# A nanobody against a Lokiarchaeota TrmB domain protein

The surface this nanobody covers combines helical residues, the proline-containing loop between them, and neighbouring strands bearing aromatic, aliphatic and basic side chains. It belongs to a transcription regulator TrmB N-terminal domain-containing protein from a Candidatus Lokiarchaeota archaeon.

Target sequence: MQQDLRSFSYKGRGSFEPNVDIKEFLFQIIEKSGPITRGEIKELTNIPRTTIYDTIVKLILMKKIKKFTVSNKKRGRPKVYYKIIK

Starting nanobody: QVQLQESGGGLVQAGGSLRLSCAASEHTDNFNQLGWFRQAPGKEREFVAAIRRIDGRTYYADSVKGRFTISRDNAKRTQYLQMSSLKPEDTAVYYCAARVGYLFSDDPDDLDYWGQGTQVTVSS

Computed backbone of the complex, before any changes:
């Protein structure tokens, strides 16, 4: 069965696209696909990385998601993942 | 710490079948990819099969397609590799592995957790 993740084309801030709530959209992505990195979110959605980061910060402040790290010592810096708070 | 433990390896004649099992010490929803790698003597560890948590999509190395099947049982925290039509070139140590990240990877360096390995030997 094909993955049924909806594409999202970024249209910029202040666009006339009604009812697009980027916080809710990214929350649903993290809910369905988490744990997930910012890079993976960019790959799935093509939303600009700065918009992804700003939205994630809001979701963390709202206590809807959290971050954690996983270290693979062969690969240098730890990977940062996001998942919903249950 | 989550630990992965393989079982089911052994000696089998060519054309035979084996089923490998991999049990996790704890339940976790953090593993988006579960799978198997293998390493023959003198060779690098290579990808065999994987299954993705969210949608159950499976991935196989070309050398095992049609002969091996990966599956999982979430209630038992266990994944399985059913190996059929075994060949001498399938002889290797088989490793259970897990990756936290969402996107699939067949690169051993991208896997986050590994089991100890179980020997599979296929005699001609």
């Amino acid at each position: 069965m094909q993955q049924d993740l909806r594409s999202f084309s970024y249209k910029g801030r202040g666009s006339f696209e009604p009812n697009v709530d980027i916080k809710e959209f990214l929350f649903q992505i993290i809910e369905k696909s988490g744990p997930i990195t910012r890079g993976e979110i960019k790959e799935l959605t093509n939303i600009p990385r700065t918009t992804i980061y700003d939205t994630i910060v809001k979701l963390i402040l709202m206590k809807k998601i959290k971050k954690f790290t996983v270290s693979n010592k062969k690969r240098g810096r730890p990977k940062v993942y996001y998942k919903i708070i249950k | 710490q989550v630990q992965l433990q393989e079982s089911g390896g052994g000696l089998v004649q060519a054309g035979g079948s084996l089923r490998l099992s991999c049990a996790a010490s704890e339940h976790t929803d953090n593993f988006n990819q579960l799978g198997w790698f293998r390493q023959a003597p003198g060779k690098e560890r290579e990808f065999v099969a994987a299954i993705r948590r969210i949608d159950g999509r499976t991935y196989y190395a070309d050398s095992v397609k049609g002969r091996f099947t990966i599956s999982r049982d979430n209630a038992k925290r266990t994944q399985y590799l059913q190996m059929s039509s075994l060949k001498p070139e399938d002889t290797a140590v088989y490793y259970c592995a897990a990756r936290v990240g969402y996107l699939f990877s067949d690169d051993p360096d991208d896997l986050d957790y590994w089991g100890q390995g179980t020997q599979v030997t296929v005699s001609s």

Numbering is sequential along each chain and follows no antibody scheme. Every structure here, and every gain, loss or neutral effect, is a computational estimate rather than a measurement.

At the start, the binder's CDR3 loop reaches from target Ser33 and Glu40 to the strand residues Phe68, Val70, Lys79 and Tyr81, while CDR1 and CDR2 meet the region around target Pro35. Each mutant is built on, and compared with, the working design, meaning the best so far.

## D55N and Y102Q

With D55N in CDR2 and Y102Q in CDR3, the modelled interface improves. Binder Tyr102 lies against target Ser33, Ile36 and Leu44, with a backbone hydrogen bond to Glu40. Glutamine stays against Ser33 and bonds to the target backbone at Lys32 and, through its own backbone, Pro35. The pose shifts: binder Leu103 gains target Ile36 and binder Asp112 gains Tyr81, while CDR1 loses contacts.

Position 55 has no lasting contact either way, so glutamine's fit to exposed backbone is the likelier, though unisolated, cause. Both changes are carried forward.

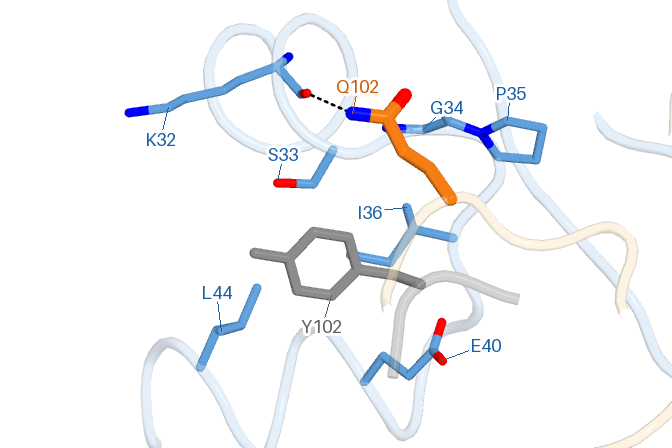
Y102Q beside target Lys32, Ser33 and Pro35, with the old side chain gray, the new one orange and target residues blue. Here and below, any dashes link polar atoms that lie close in one sampled model; some don't hold up in repeat predictions, and the text doesn't count them.

## R99Y and L111I

The CDR3 changes R99Y and L111I bring a large predicted loss. Binder Arg99 forms a salt bridge with target Glu40, despite lying near the like-charged Lys79, which binder Leu111 only grazes. The mutant cannot be placed reliably, but tyrosine lacks the charge for that bridge, a plausible cause.

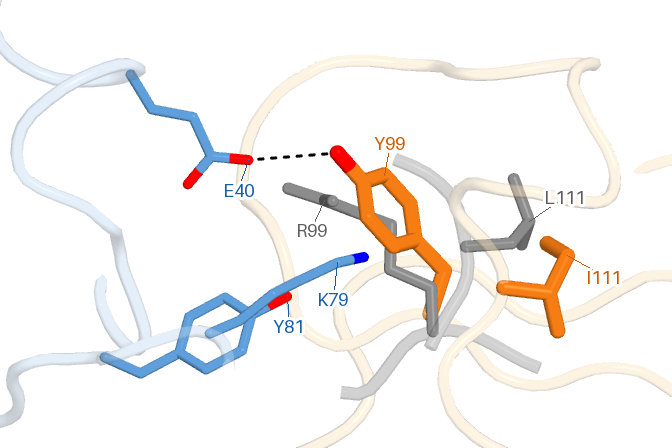
R99Y and L111I with target Glu40, Lys79 and Tyr81.

## V100I and L111G

The mutant carrying V100I and L111G in CDR3 is inferior by the score. Binder Ile100 meets the same hydrophobic patch as valine: target Pro35, Phe68, Val70 and Tyr81. The backbones of binder Gly111 and Asp109 even add hydrogen bonds to target Asn72 and Arg75, respectively, so the contacts do not explain the decline.

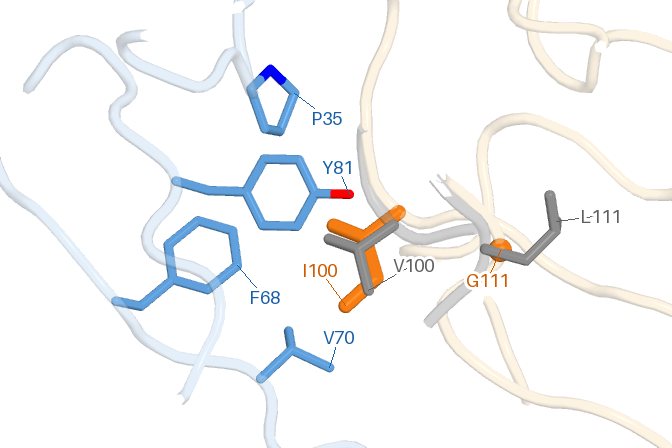
V100I and L111G with target Pro35, Phe68, Val70 and Tyr81.

## V100L and Y113L

Pairing V100L with Y113L, at the end of CDR3, makes predicted affinity fall sharply, and no dependable pose emerges. Leucine may fit the hydrophobic patch less well than the compact Val100. Alternatively, the binder may miss the Tyr113 ring, which rests on target Val70 and Asn72.

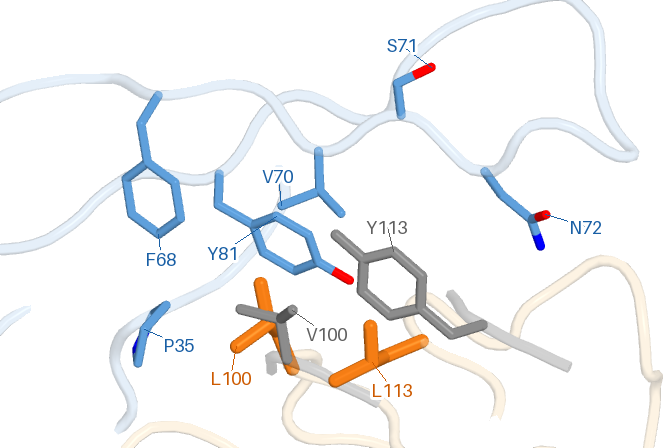
V100L and Y113L with target Pro35, Phe68, Val70, Asn72 and Tyr81.

## R99Y and D109N

R99Y, now with D109N in CDR3, is predicted to be severely damaging. The mutant's placement is uncertain. Binder Asp109 only brushes target Lys79 in the working design, so suspicion again falls on removing the arginine that pairs with target Glu40.

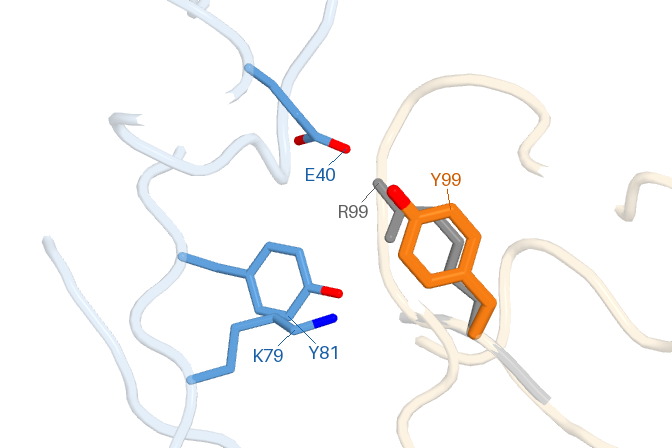
R99Y, laid onto the earlier design's pose, with target Glu40, Lys79 and Tyr81.

## R99H and D112L

With R99H and D112L in CDR3, the modelled interface deteriorates greatly, leaving no trustworthy pose. Binder Asp112 lies against target Val70 and Tyr81, hydrogen-bonds to the latter and forms a salt bridge with Lys79. Leucine cannot supply those polar bonds, and the short, mostly neutral histidine is probably a poor partner for target Glu40. Either change could be responsible.

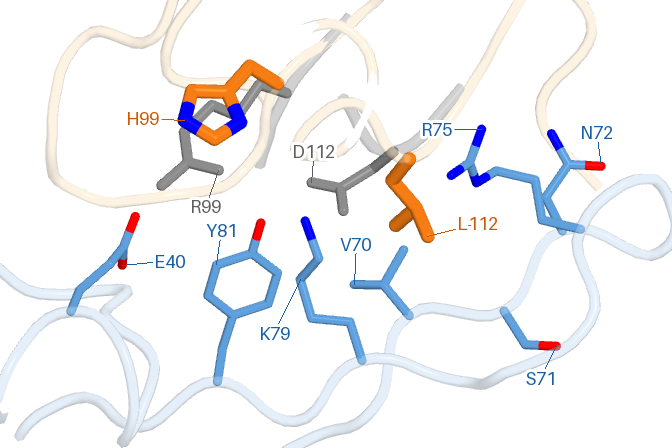
R99H and D112L, overlaid on the earlier pose, with target Glu40, Val70, Lys79 and Tyr81.

## N32Y

N32Y, alone in CDR1, gives a predicted gain. Binder Asn32 scarcely reaches target Pro35, whereas tyrosine settles against it, probably exploiting the favourable pairing of aromatic rings with proline. Binder Val100 gives up its own Pro35 contact, and binder Gln102 adds a hydrogen bond to the target's Gly34 backbone. Tyr32 joins the working design.

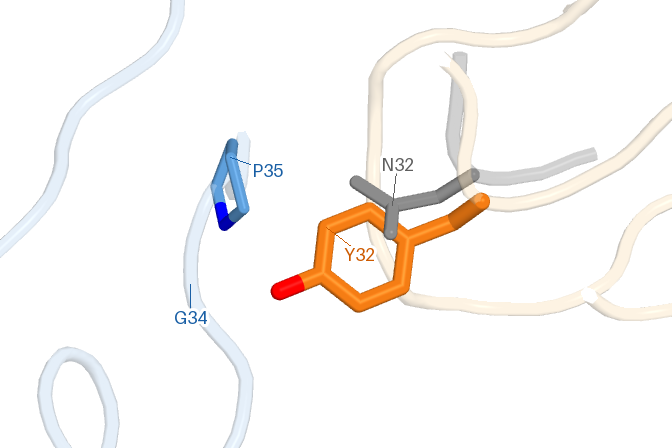
N32Y beside target Gly34 and Pro35.

## D109E and L111Y

Predicted affinity falls when CDR3 takes D109E and L111Y. Neither original residue holds a steady contact in this working design, and the larger replacements merely skim target Arg75 and Lys79. Binder Val100 regains target Pro35. Nothing in these contacts clearly accounts for the loss.

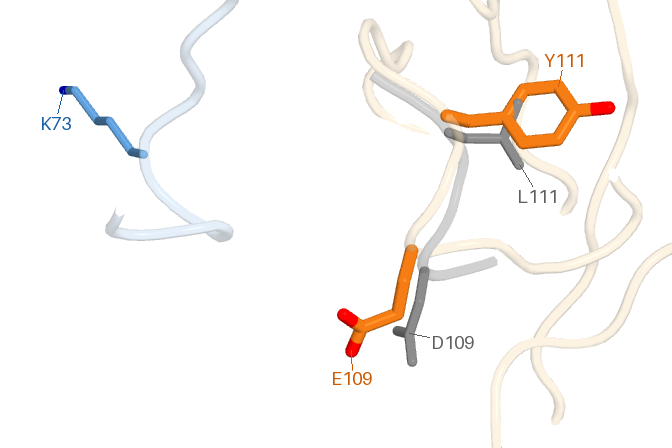
D109E and L111Y with target Lys73.

## S105H and D106K

The mutant with S105H and D106K, midway along CDR3, is superior by the score. Binder Ser105 has no stable partner, but histidine reaches target Glu40 with a hydrogen bond. Binder Arg99 comes to rest on target Tyr81, which loses a bond to the backbone of binder Gly101. The histidine bond may explain the gain, although the charge reversal at 106 could contribute without direct contact. Both changes are kept.

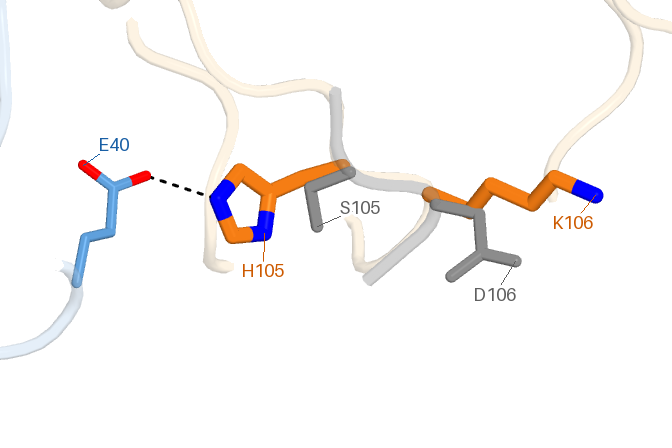
S105H and D106K with target Glu40.

## L111A and Y113N

L111A with Y113N produces a large predicted loss. Binder Tyr113 leans on target Val70, while asparagine finds no lasting partner, and position 111 remains only lightly engaged. Binder Arg99 also loses its packing against target Tyr81, though binder Val100 recovers Pro35. Removing the aromatic cover from Val70 is a reasonable explanation, but it is not isolated.

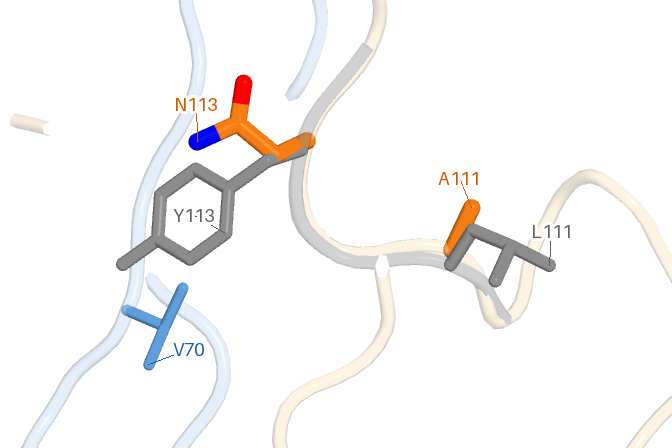
L111A and Y113N with target Val70.

## G101V and L111D

Together, G101V and L111D in CDR3 are predicted to be highly damaging, and the complex cannot be modelled with confidence. Binder Gly101 sits just within reach of target Pro35 and Tyr81, where a side chain might crowd the interface or strain the loop. Replacing the hydrophobic Leu111 with an acid might also unsettle CDR3.

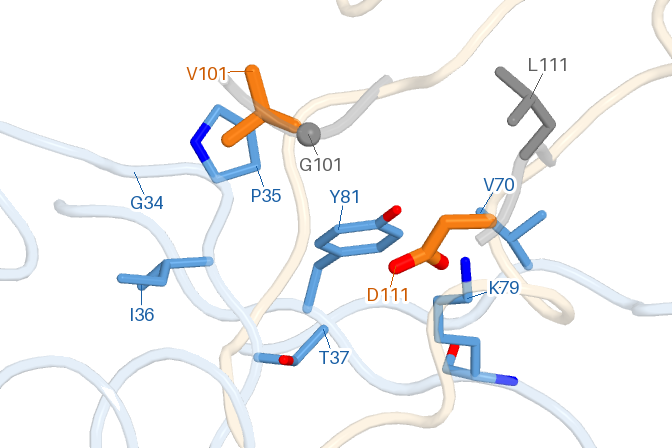
G101V and L111D, superposed on the earlier pose, with target Pro35, Lys79 and Tyr81.

## R99F and Q102I

R99F combined with Q102I is far inferior by the score and yields no reliable pose. Phenylalanine cannot reproduce binder Arg99's polar bonds to target Glu40 and Tyr81, nor can isoleucine's side chain bond to the target backbone at Lys32 and Gly34. Both sites appear to need hydrogen-bond donors, though their shares cannot be separated.

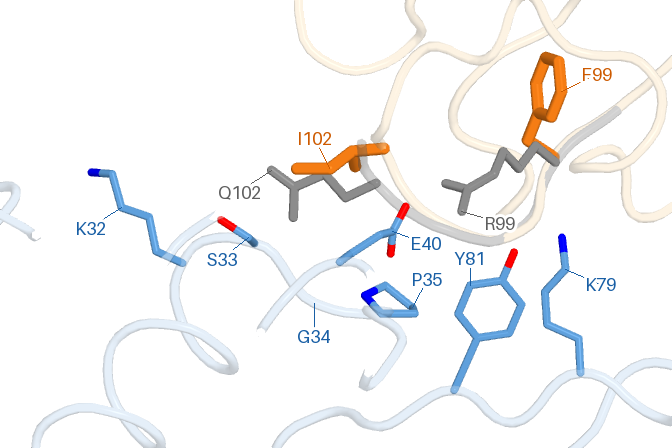
R99F and Q102I, laid onto the earlier pose, with target Lys32, Gly34, Glu40 and Tyr81.

## Y32W and L111I

Y32W and L111I are predicted to be tolerated, with essentially no net effect. Tryptophan covers target Pro35 as tyrosine does, and isoleucine keeps a glancing contact with target Lys79, although binder Arg99 no longer packs against Tyr81. This suggests that R99Y was the harmful partner in the earlier pairing with L111I. The working design retains Tyr32 and Leu111.

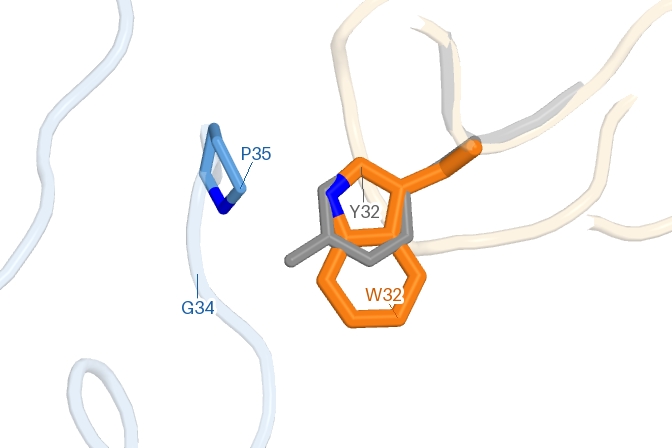
Y32W beside target Gly34 and Pro35.

## D112G

D112G alone makes predicted affinity fall steeply, and the binder has no well-defined placement. Glycine removes the side chain that pairs with target Lys79, bonds to Tyr81 and rests on Val70, and it may also loosen the loop. This single change establishes the importance of binder Asp112 in the predictions.

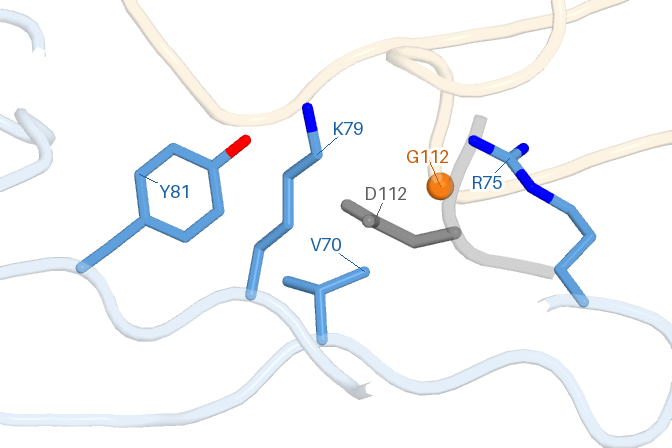
D112G with target Val70, Arg75, Lys79 and Tyr81.

## L103M and L111V

The modelled interface deteriorates severely with L103M and L111V in CDR3. Binder Leu103 nestles against target Ile36 and Glu40, a fit that flexible methionine may not reproduce, while valine at 111 could alter the loop. With no credible pose to inspect, so large an effect from conservative changes remains unexplained.

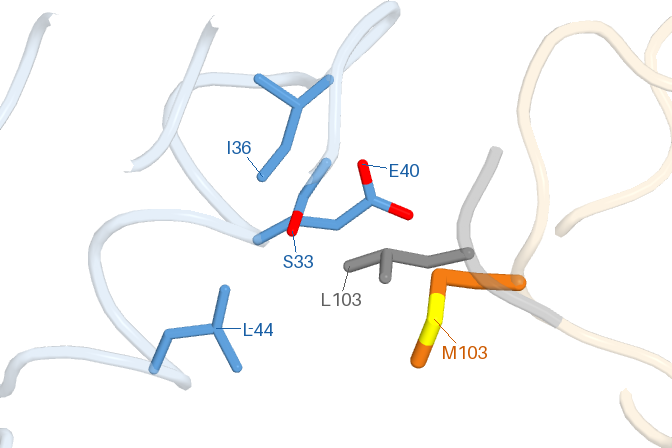
L103M, overlaid on the earlier pose, with target Ser33, Ile36, Glu40 and Leu44.

## G101R and Q102Y

G101R with Q102Y, which restores the starting tyrosine, gives a large predicted loss and an unresolved pose. The binder gives up the glutamine amide that bonds to the target backbone at Lys32 and Gly34. Arginine, like valine before it, may also be incompatible with the space or loop shape that Gly101 allows.

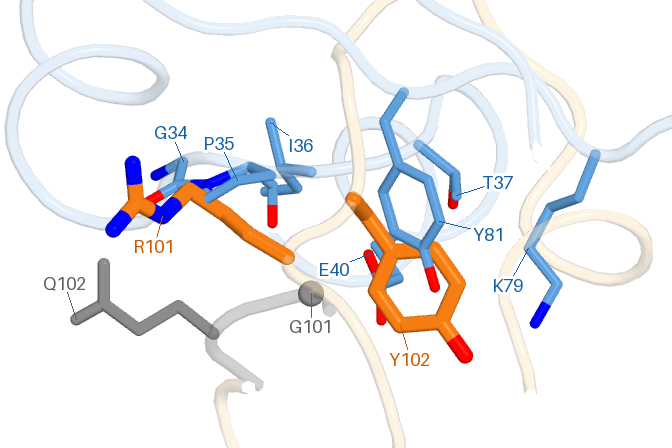
G101R and Q102Y, superposed on the earlier pose, with target Gly34, Pro35, Glu40 and Tyr81.

## L103R

L103R on its own is predicted to be damaging. Arginine stays against target Glu40, reaches Leu44 and forms a salt bridge with Glu43, but it abandons leucine's contact with Ile36. An ion pair must pay for shedding water, and this one apparently does not make up for leucine's hydrophobic fit.

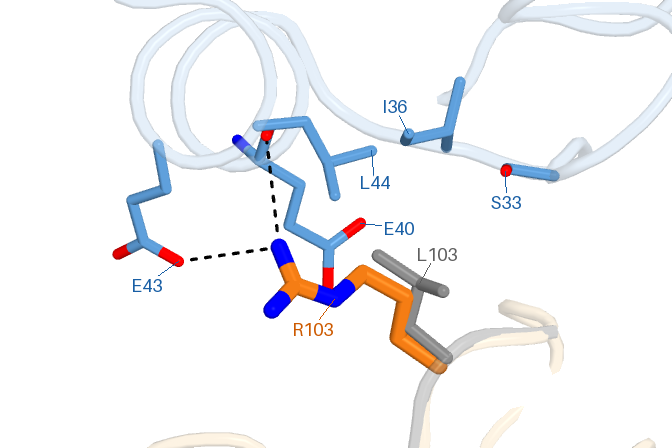
L103R with target Ile36, Glu40, Glu43 and Leu44.

## L103I and Y113V

The mutant bearing L103I and Y113V is inferior by the score. Binder Ile103 keeps target Ile36 and Glu40 and adds Leu5, and binder Val100 regains Pro35. Valine at 113, however, loses tyrosine's contact with target Val70. That loss fits the other Tyr113 replacements, although altered branching at 103 may also matter.

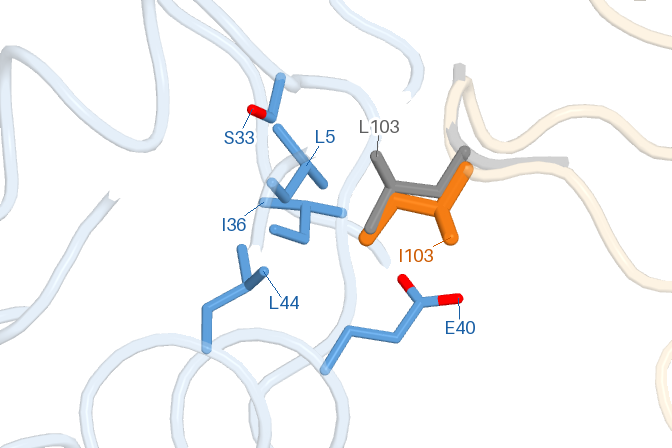
L103I with target Leu5, Ile36 and Glu40.

## H105F

With H105F, predicted affinity falls. Phenylalanine lies against target Arg6 and Glu40 but cannot make histidine's hydrogen bond to the Glu40 carboxylate. Binder position 105 therefore seems to benefit more from a polar donor than from ring packing alone, and His105 stays.

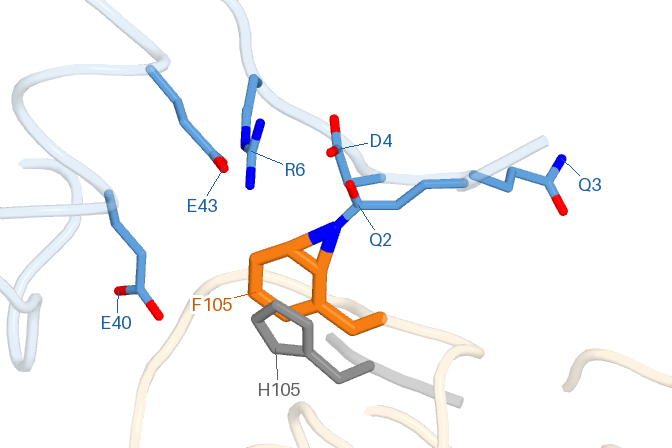
H105F with target Arg6, Glu40 and Glu43.

## The design with N32Y, D55N, Y102Q, S105H and D106K

The best design overall carries these five changes. It is far superior to the start by the score, and its interface is predicted with confidence.

Final sequence: QVQLQESGGGLVQAGGSLRLSCAASEHTDNFYQLGWFRQAPGKEREFVAAIRRINGRTYYADSVKGRFTISRDNAKRTQYLQMSSLKPEDTAVYYCAARVGQLFHKDPDDLDYWGQGTQVTVSS

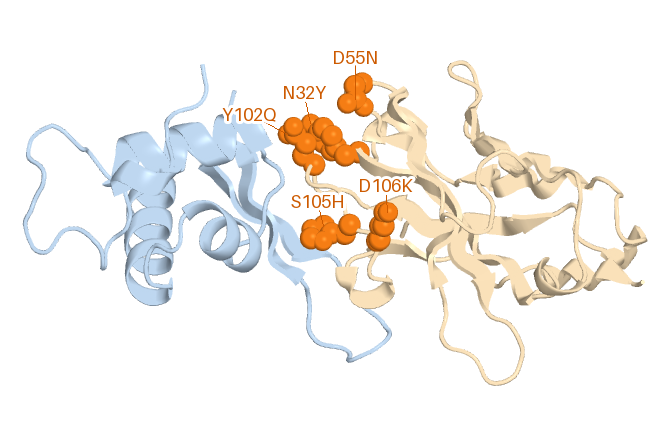
The whole final complex, with the target pale blue, the binder pale orange and side chains that differ from the start as orange spheres.

## What this target wants from a binder

The predictions favour a CDR3 that answers two opposite target charges: Arg99, supported by the hydrogen-bonding His105, at target Glu40, and Asp112 at target Lys79 and Tyr81. Around the target's proline loop, they favour an aromatic ring at binder position 32, either tyrosine or tryptophan, and a glutamine at 102 to engage exposed backbone. The preferred nonpolar contacts are binder Val100 on target Phe68 and Tyr81, Leu103 on target Ile36, and Tyr113 on target Val70.

Single changes support the choices at binder positions 32, 103, 105 and 112, while the others are inferred from pairs. The predictions argue against neutralising Arg99 or Asp112, replacing hydrogen-bond donors with hydrophobic groups, enlarging Gly101 or shrinking Tyr113. No mutant altering Val100, Leu103 or Leu111 brings a predicted gain, even when the replacement is chemically similar or adds a contact.